# Minibinder design against a Streptomyces tsukubensis acyl-CoA thioesterase

Target, acyl-CoA thioesterase: MAPYTFPCRLRWSDMDMNRHINNALYATFLEESRLSMFADLVPEDPRVRMVNNFLVAEQSMKFTRQLVYRPEPVSVIMSVAEVRAAAFTLECEIRDEEHTYLTAETLIVAFDLAMNRVRRLTDGEIRSLSRYQG

Starting binder: GLTLEEIIQRLIENGYPPSFLYRNDDGEEIPVEYTVKLRFYRDDDGRLWLKATVYDADGNILATETYRLS

This is the structural model for those sequences.
């Protein structure tokens, strides 16, 4: 299936003392894209408070090329790689037409905040994730 | 609590090299590839921890830091 693509805008103030986009901000870019993808994936029960239904358990980020400010957005491209009973993996890439700047793999665990414990993915969540499964 | 952005920023401030450039024999700045792996876990008391490990391009560990989040 097709991956999820998030257009990520940069700011001049994102550059650090080395005149490159601060590498710490890539984690924020990945998070924003992930939340944008989740907006349509997992409908929340309206009686449940606005709680986070997923937690990041692991994130591996490979920084491969420095990014310099430019007005054009970079693309955050995310696909679902592996779905388990209570977790799934996102494979992520931050790139433009010419270069890859970062690749990442994020392990996300389904979580029940009210009961403070790991929970199984629902059948609806599994079906939704298949839309972006590579 | 610390965000993933703040954790990576602390690694940079501690001298782990996600932002530095290597200069080749011709004086050109060449980005250095590296990997940061973050793992969240709970201890026996229920406190939330984060282990951050930095690897070079060859897979050698450059740094390991552990942060308490809760």
């Amino acid at each position: 299936m097709a991956p999820y693509t998030f257009p990520c805008r940069l700011r001049w103030s994102d550059m650090d003392m080395n005149r490159h986009i601060n590498n710490a901000l890539y984690a924020t870019f990945l998070e924003e894209s992930r939340l944008s993808m989740f907006a349509d994936l997992v409908p929340e029960d309206p009686r449940v408070r606005m709680v986070n239904n997923f937690l990041v358990a692991e994130q591996s980020m490979k920084f491969t090329r420095q990014l310099v400010y430019r007005p054009e957005p970079v693309s955050v491209i995310m696909s679902v790689a592996e779905v388990r009973a209570a977790a799934f993996t996102l494979e992520c890439e931050i790139r433009d037409e010419e270069h890859t700047y970062l690749t990442a793999e994020t392990l996300i665990v389904a979580f029940d905040l009210a009961m403070n414990r790991v929970r199984r993915l629902t059948d609806g969540e599994i079906r939704s994730l298949s839309r972006y499964q590579g | 609590g610390l965000t993933l952005e703040e954790i990576i920023q602390r690694l940079i401030e501690n001298g782990y090299p996600p932002s530095f450039l290597y200069r080749n024999d011709d004086g050109e700045e060449i980005p250095v590839e590296y990997t940061v792996k973050l793992r969240f876990y709970r201890d026996d008391d229920g406190r939330l921890w984060l282990k951050a490990t930095v690897y070079d391009a060859d897979g050698n560990i450059l740094a390991t830091e552990t942060y308490r989040l809760s």

All structures here were modelled, so every binding effect is a prediction rather than a measurement.

## Step 1: Glu5Ala and Leu69Ala

Following Glu5Ala and Leu69Ala, the complex was predicted to be more stable, and this design became the parent. Glu5, in the binder's first helix, had rested against target Ala24 and Leu25 and hydrogen-bonded to Thr28. Ala5 only grazed that target helix, while binder Leu4 gained contact with target Gln59. Loop position 69 had no lasting contact either way. A smaller residue 5 may have let the helix settle, but neither mutation was tested alone.

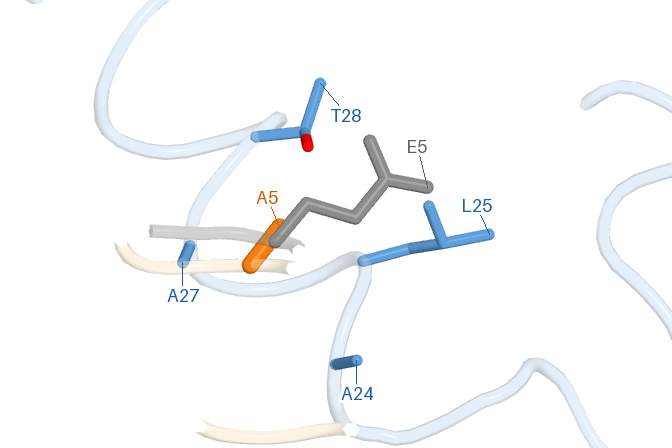
Glu5Ala beside target Ala24, Leu25, Ala27 and Thr28, with the old side chain gray, the new one orange and target residues blue. These views use one predicted model apiece and draw its polar contacts as dashes; the text follows the consensus of the predictions, so the two can differ.

## Step 2: Ile8Tyr and Val36Phe

Introduced together, Ile8Tyr and Val36Phe were a large setback for predicted binding. Helix residue Ile8 had nestled against target Ala24, Met61 and Phe63, whereas Tyr8 met Ala27 and hydrogen-bonded to Gln59. In the binder's first strand, Phe36 kept the backbone pairing with target Met61 but lost valine's contact with Phe63. One or both rings were probably too bulky for this hydrophobic patch.

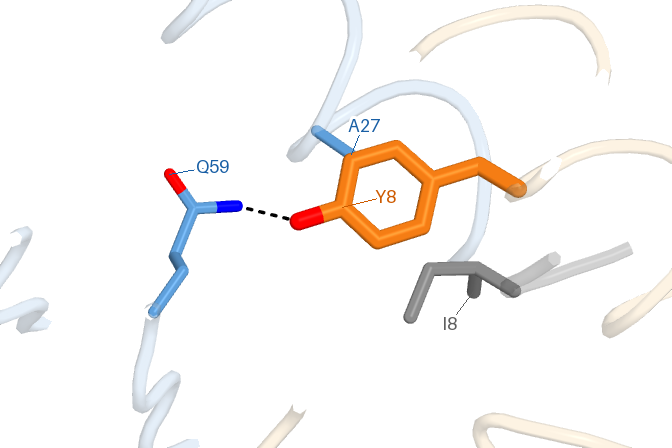
Ile8Tyr with target Ala27 and Gln59, the old binder overlaid on the new pose.

## Step 3: Glu33Ile

With Glu33Ile, predicted binding improved over the parent, and the mutation was kept. This loop residue, just before the first strand, gave up a salt bridge to target Lys62 but stayed against Thr64. Binder Ser19 also gained a hydrogen bond to target Asn18. Exposed salt bridges often contribute little, and a branched nonpolar side chain may have suited the threonine's methyl group.

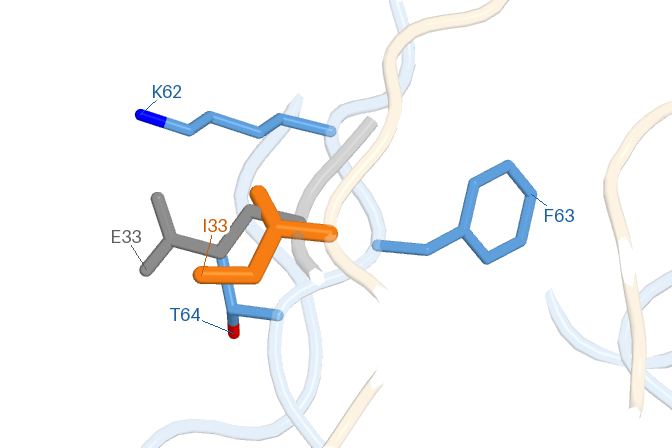
Glu33Ile near target Lys62, Phe63 and Thr64.

## Step 4: Pro18Val

The sequence containing Pro18Val was predicted to bind much more loosely. Loop residue Pro18 had only brushed target Asn23. Valine made fuller contact with Asn23 and Phe63, although binder Ser19 lost its bond to target Asn18. The added packing evidently did not compensate, perhaps because proline's rigid ring had held the loop in shape.

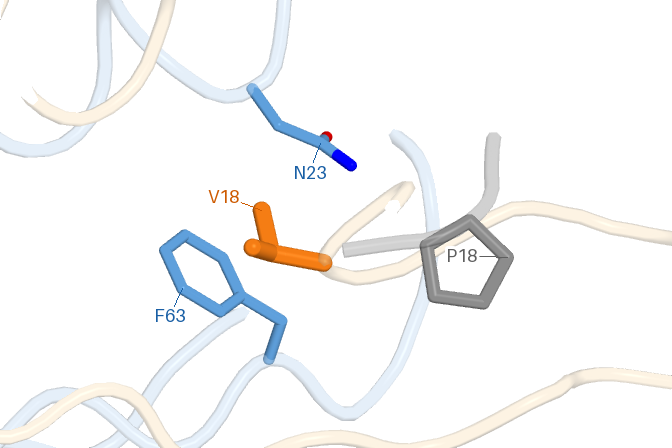
Pro18Val with target Asn23 and Phe63, the old binder overlaid on the new pose.

## Step 5: Leu38Ile

Carrying Leu38Ile, the binder was essentially unchanged in predicted binding, so the parent stayed. Both residues paired with target Gln59 through the backbone of the first strand, which either side chain should allow. Binder Ile8 picked up target Met61 and Phe63, and binder Lys37 met target Ser60, while the bond from binder Ser19 to target Asn18 disappeared.

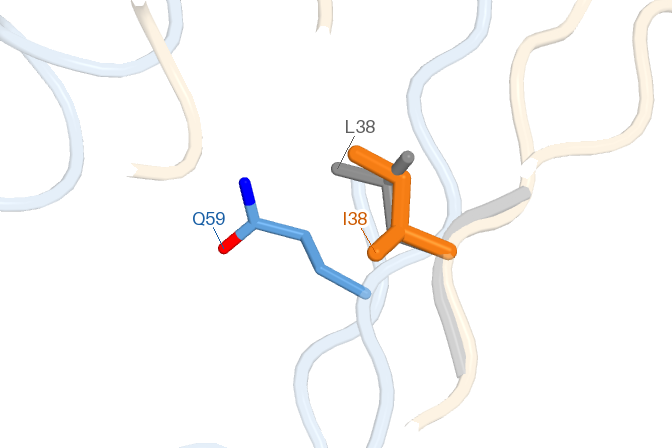
Leu38Ile opposite target Gln59.

## Step 6: Glu6Asp, Phe20Ser and Leu38Ile

After Glu6Asp, Phe20Ser and Leu38Ile, the modelled complex was more stable, and all three passed into the new parent. Helix position 6 had no persistent target contact before or after. Loop residue Phe20 had skimmed target Asn18 and Gln66, which serine no longer did, and Ile38 retained the pairing with Gln59. Binder Ile8 again reached target Met61 and Phe63, and binder Glu29 hydrogen-bonded to target His20, while Ser19 lost its bond. Since Leu38Ile alone had been neutral, the gain presumably involved the others, possibly through removing a poorly buried ring.

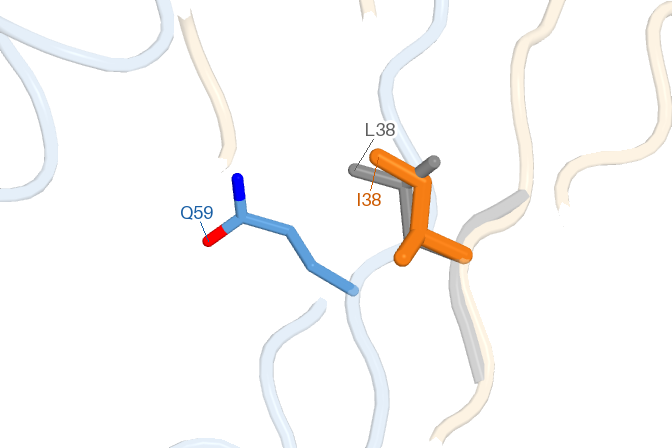
Leu38Ile with target Gln59.

## Step 7: Leu4Phe, Ile33Trp and Val36Ile

Leu4Phe, Ile33Trp and Val36Ile were together a severe setback for computed binding. Each larger side chain kept its contacts and extended them: Phe4 to target Val56, Trp33 to Lys62 and Ile36 to Met61. However, binder Ile8 left target Phe63, and binder Glu29 lost its bond to target His20. The bulk may have disturbed the fit, though no single mutation could be blamed.

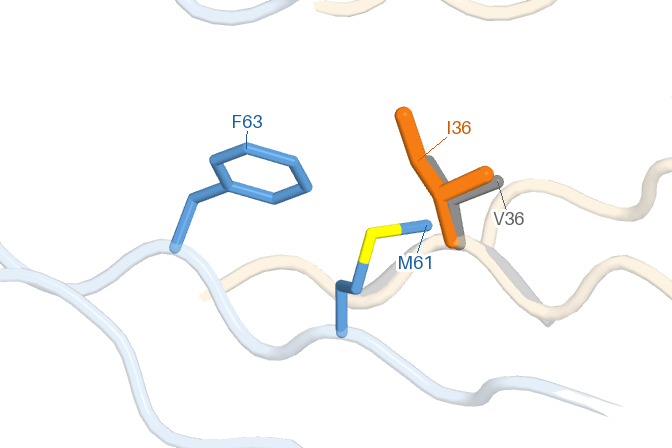
Val36Ile beside target Met61 and Phe63.

## Step 8: Tyr34Leu, Thr35Gln and Lys37Thr

With Tyr34Leu, Thr35Gln and Lys37Thr in the first strand, predicted binding deteriorated sharply versus the parent. Leu34 kept the backbone pairing with target Phe63 but lost tyrosine's packing against it and the hydrogen bond to Asn23. Gln35 remained as peripheral as threonine had been. Thr37 engaged target Glu58 and Ser60 more closely than lysine had, hydrogen-bonding to the serine. Losing the tyrosine was a plausible cause, although it was not isolated here.

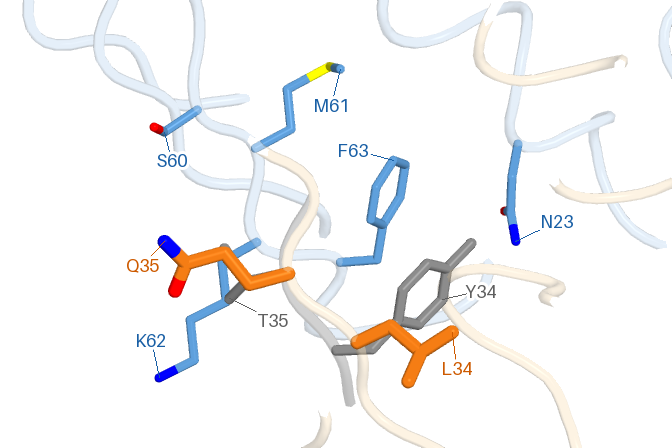
Tyr34Leu and Thr35Gln with target Asn23, Ser60, Met61, Lys62 and Phe63.

## Step 9: Leu4Val

The Leu4Val sequence was predicted to bind about as tightly as the parent, and was not carried forward. The shorter helix side chain exchanged target Gln59 for Ala27, and binder Phe40 lost its packing against target Ala57. Position 4 seemed to accept either aliphatic residue.

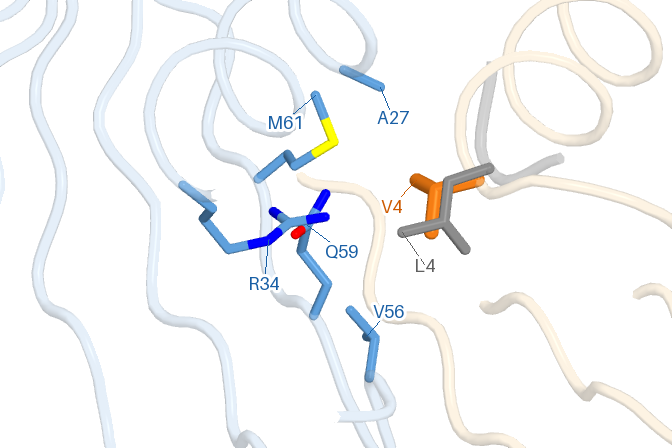
Leu4Val among target Ala27, Arg34, Val56, Gln59 and Met61.

## Step 10: Ala5Tyr, Ile33Tyr and Lys37His

Carrying Ala5Tyr, Ile33Tyr and Lys37His, the binder was impaired in predicted binding. Tyr5 lay against target Ala24 and Leu25, where alanine had made only glancing contact with that helix. Tyr33 remained on target Thr64, and His37 hydrogen-bonded to Glu58 and met Ser60. Meanwhile binder Ile8 lost target Met61. A large residue 5 might have propped the helix away, consistent with step 1, but the mutations were not separated.

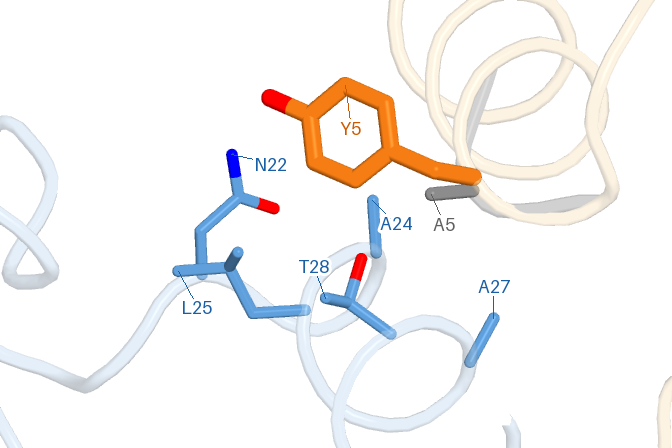
Ala5Tyr beside target Asn22, Ala24, Leu25, Ala27 and Thr28.

## Step 11: Thr66Tyr

Following Thr66Tyr, the complex was computed to be about equally stable, and the parent was retained. This position in the binder's third strand made no sustained target contact with either side chain, so the ring apparently had nothing to add.

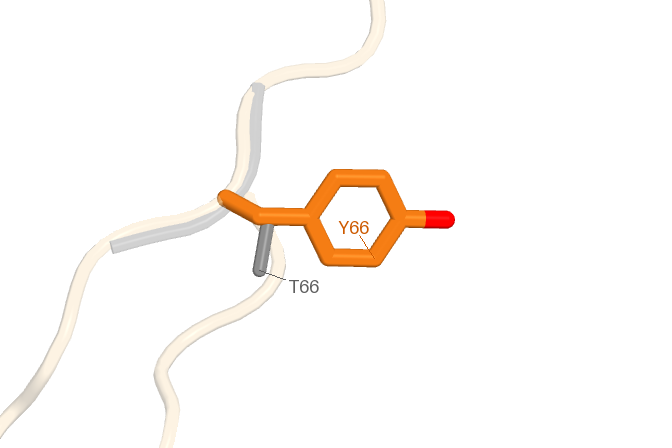
Thr66Tyr, with no target residue close enough to be drawn.

## Step 12: Ile8Met and Ile33Glu

Introduced into the parent, Ile8Met and Ile33Glu were a setback for predicted binding. Met8 kept isoleucine's contacts with target Ala24, Met61 and Phe63 and added Asn23, while binder Ile12 reached target Asn23 and Ala24. Glu33 stayed against target Thr64 without a salt bridge. The contacts did not explain the loss, though flexible methionine may cost more to fix in place than isoleucine.

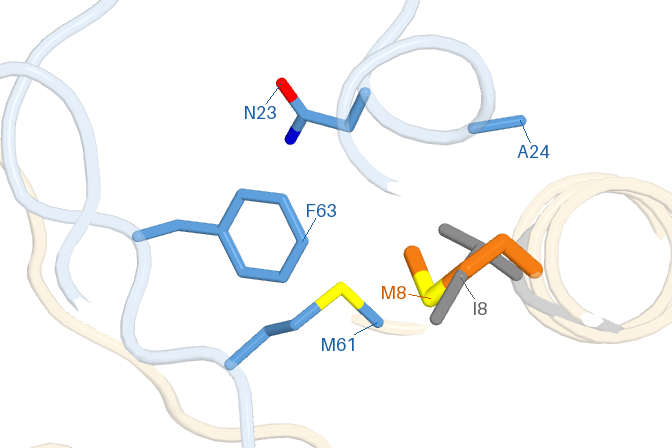
Ile8Met with target Asn23, Ala24, Met61 and Phe63.

## Step 13: Tyr34Arg

With Tyr34Arg, modelled binding fell below that of the parent. Like leucine earlier, arginine preserved the backbone pairing with target Phe63 but neither packed against that residue nor hydrogen-bonded to Asn23. Binder Pro18 gained contact with both, while Ile8 lost target Phe63 and Glu29 lost target His20. This single mutation suggested that tyrosine's combination of ring and hydroxyl suited the site.

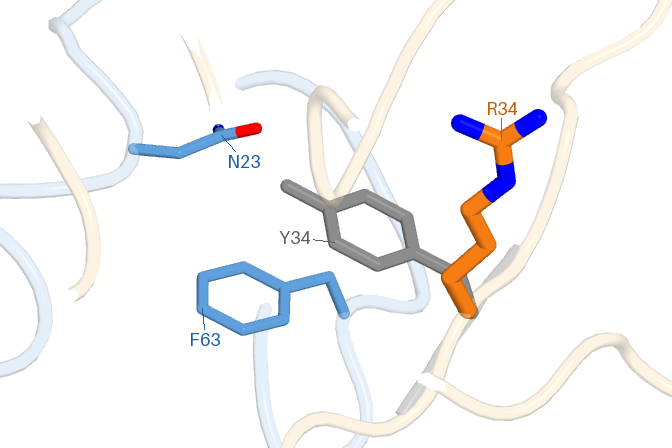
Tyr34Arg beside target Asn23 and Phe63.

## Step 14: Val36Trp

The sequence containing Val36Trp was expected to bind far more loosely. Tryptophan retained both the backbone pairing with target Met61 and the contact with Phe63. Yet binder Ile8 lost target Phe63, Ile33 shifted from target Thr64 to Lys62, and Glu29 lost its bond to target His20. The large ring probably displaced its neighbours from a space sized for valine.

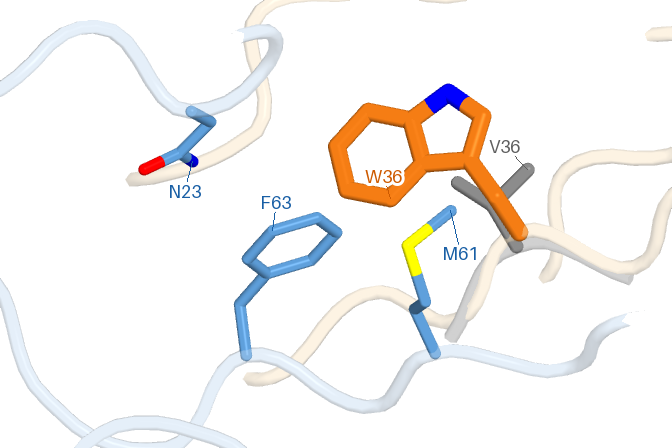
Val36Trp with target Asn23, Met61 and Phe63.

## Step 15: Phe40Asp

Carrying Phe40Asp, the binder had weaker predicted binding than the parent. Phe40, further along the first strand, had covered target Val56 and Ala57. Aspartate kept only the backbone hydrogen bonding to Ala57, and a short, charged side chain was presumably a poor match for those nonpolar residues.

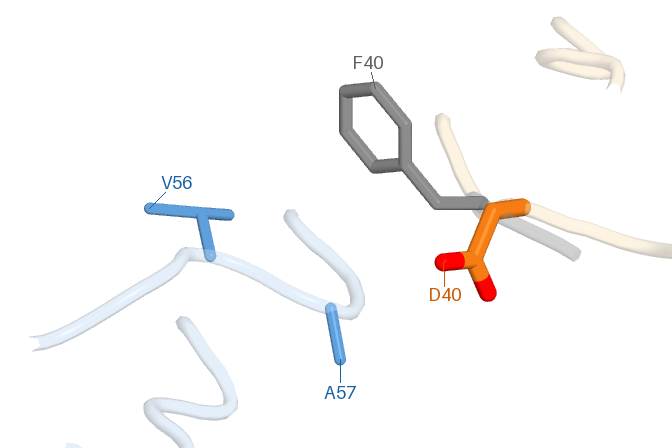
Phe40Asp beside target Val56 and Ala57.

## Step 16: Ile33Glu and Leu50Ala

After Ile33Glu and Leu50Ala, predicted stability of the complex was about the same, and neither was adopted. Glu33 stayed on target Thr64 and restored the salt bridge to Lys62. Position 50, in the binder's second strand, had no regular target contact either way. Binder Ser19 gained a backbone hydrogen bond to target Gln66, while Glu29 lost target His20 and Phe40 lost its packing against target Ala57. These shifts may have cancelled out.

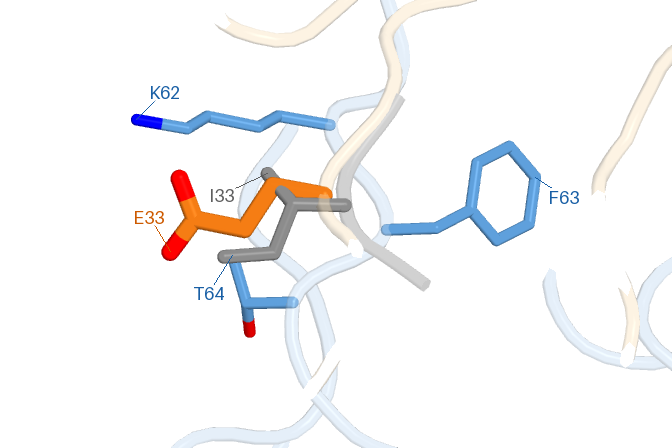
Ile33Glu near target Lys62, Phe63 and Thr64.

## Step 17: Ile7Val and Ile33Glu

Ile7Val with Ile33Glu was a neutral change for predicted binding, leaving the parent in place. Helix position 7 did not engage the target in either form, and Glu33 lay against target Lys62 as well as Thr64. Together with step 16, this suggested that isoleucine's earlier advantage depended on context, and that Ile8Met was the likelier liability in step 12.

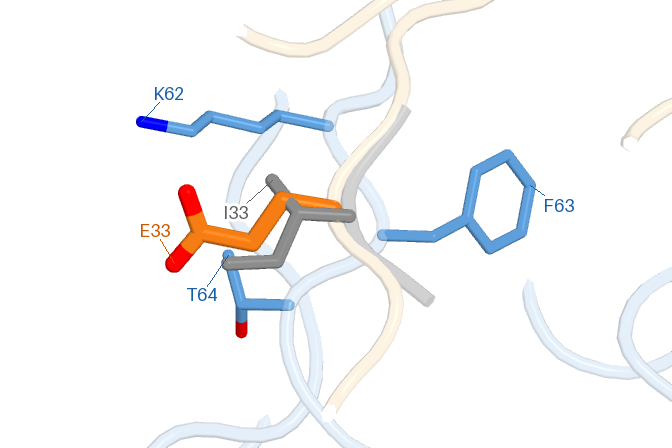
Ile33Glu with target Lys62, Phe63 and Thr64.

## Step 18: Val36Leu

With Val36Leu, computed binding dropped steeply versus the parent. Leucine maintained the backbone pairing with target Met61, but both it and binder Ile8 lost contact with target Phe63. New contacts from binder Ala5 to target Ala24 and binder Ile33 to target Lys62 did not compensate. Even one extra carbon, with different branching, appeared to be too much here.

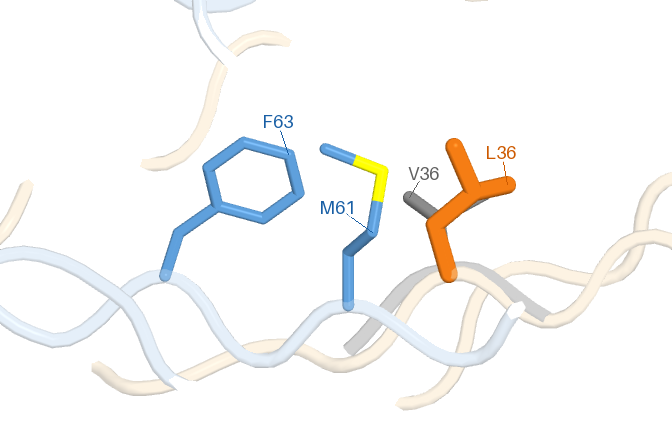
Val36Leu beside target Met61 and Phe63.

## Final design

The best design came from step 6 and carried Glu5Ala, Glu6Asp, Phe20Ser, Glu33Ile, Leu38Ile and Leu69Ala. It was predicted to bind far better than the starting binder, with a confidently modelled interface.

Final sequence: GLTLADIIQRLIENGYPPSSLYRNDDGEEIPVIYTVKIRFYRDDDGRLWLKATVYDADGNILATETYRAS

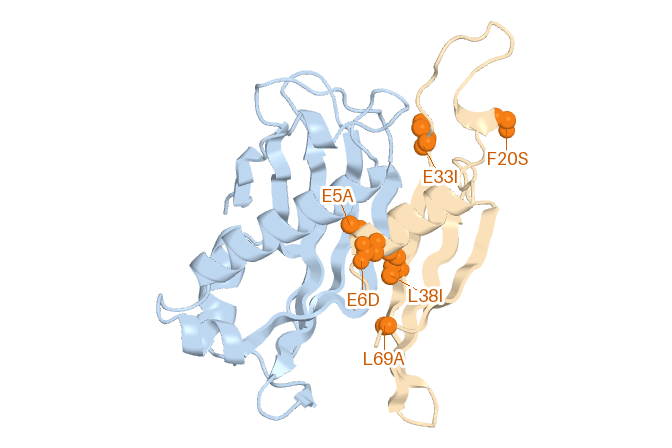
The whole final complex, with the target pale blue, the binder pale orange and side chains that differ from the start as orange spheres.

## What the target wants from a binder

The predictions favored a binder strand whose residues 34, 36, 38 and 40 paired through the backbone with target Phe63, Met61, Gln59 and Ala57. That pairing survived even the most damaging mutations along the strand, so side-chain fit seemed decisive. The preferred residues were tyrosine at binder position 34, for target Phe63 and Asn23, valine at 36, and phenylalanine at 40 to cover target Val56 and Ala57. Position 38 took leucine or isoleucine.

In the binder's helix, the models favored Ile8 against target Ala24, Met61 and Phe63, an aliphatic residue at 4 and, less certainly, a small one at 5. The final design also had hydrogen bonds from binder Gln9 to target Asn22 and binder Glu29 to target His20, though neither position was mutated. Binder position 33 tolerated isoleucine or glutamate, depending on context.

The predictions argued against enlarging binder Val36, replacing Pro18 with valine, or putting arginine at 34 or aspartate at 40. Extra contacts from bulkier side chains repeatedly accompanied weaker predicted binding, so a snug fit around target Met61 and Phe63 appeared to matter more than added size.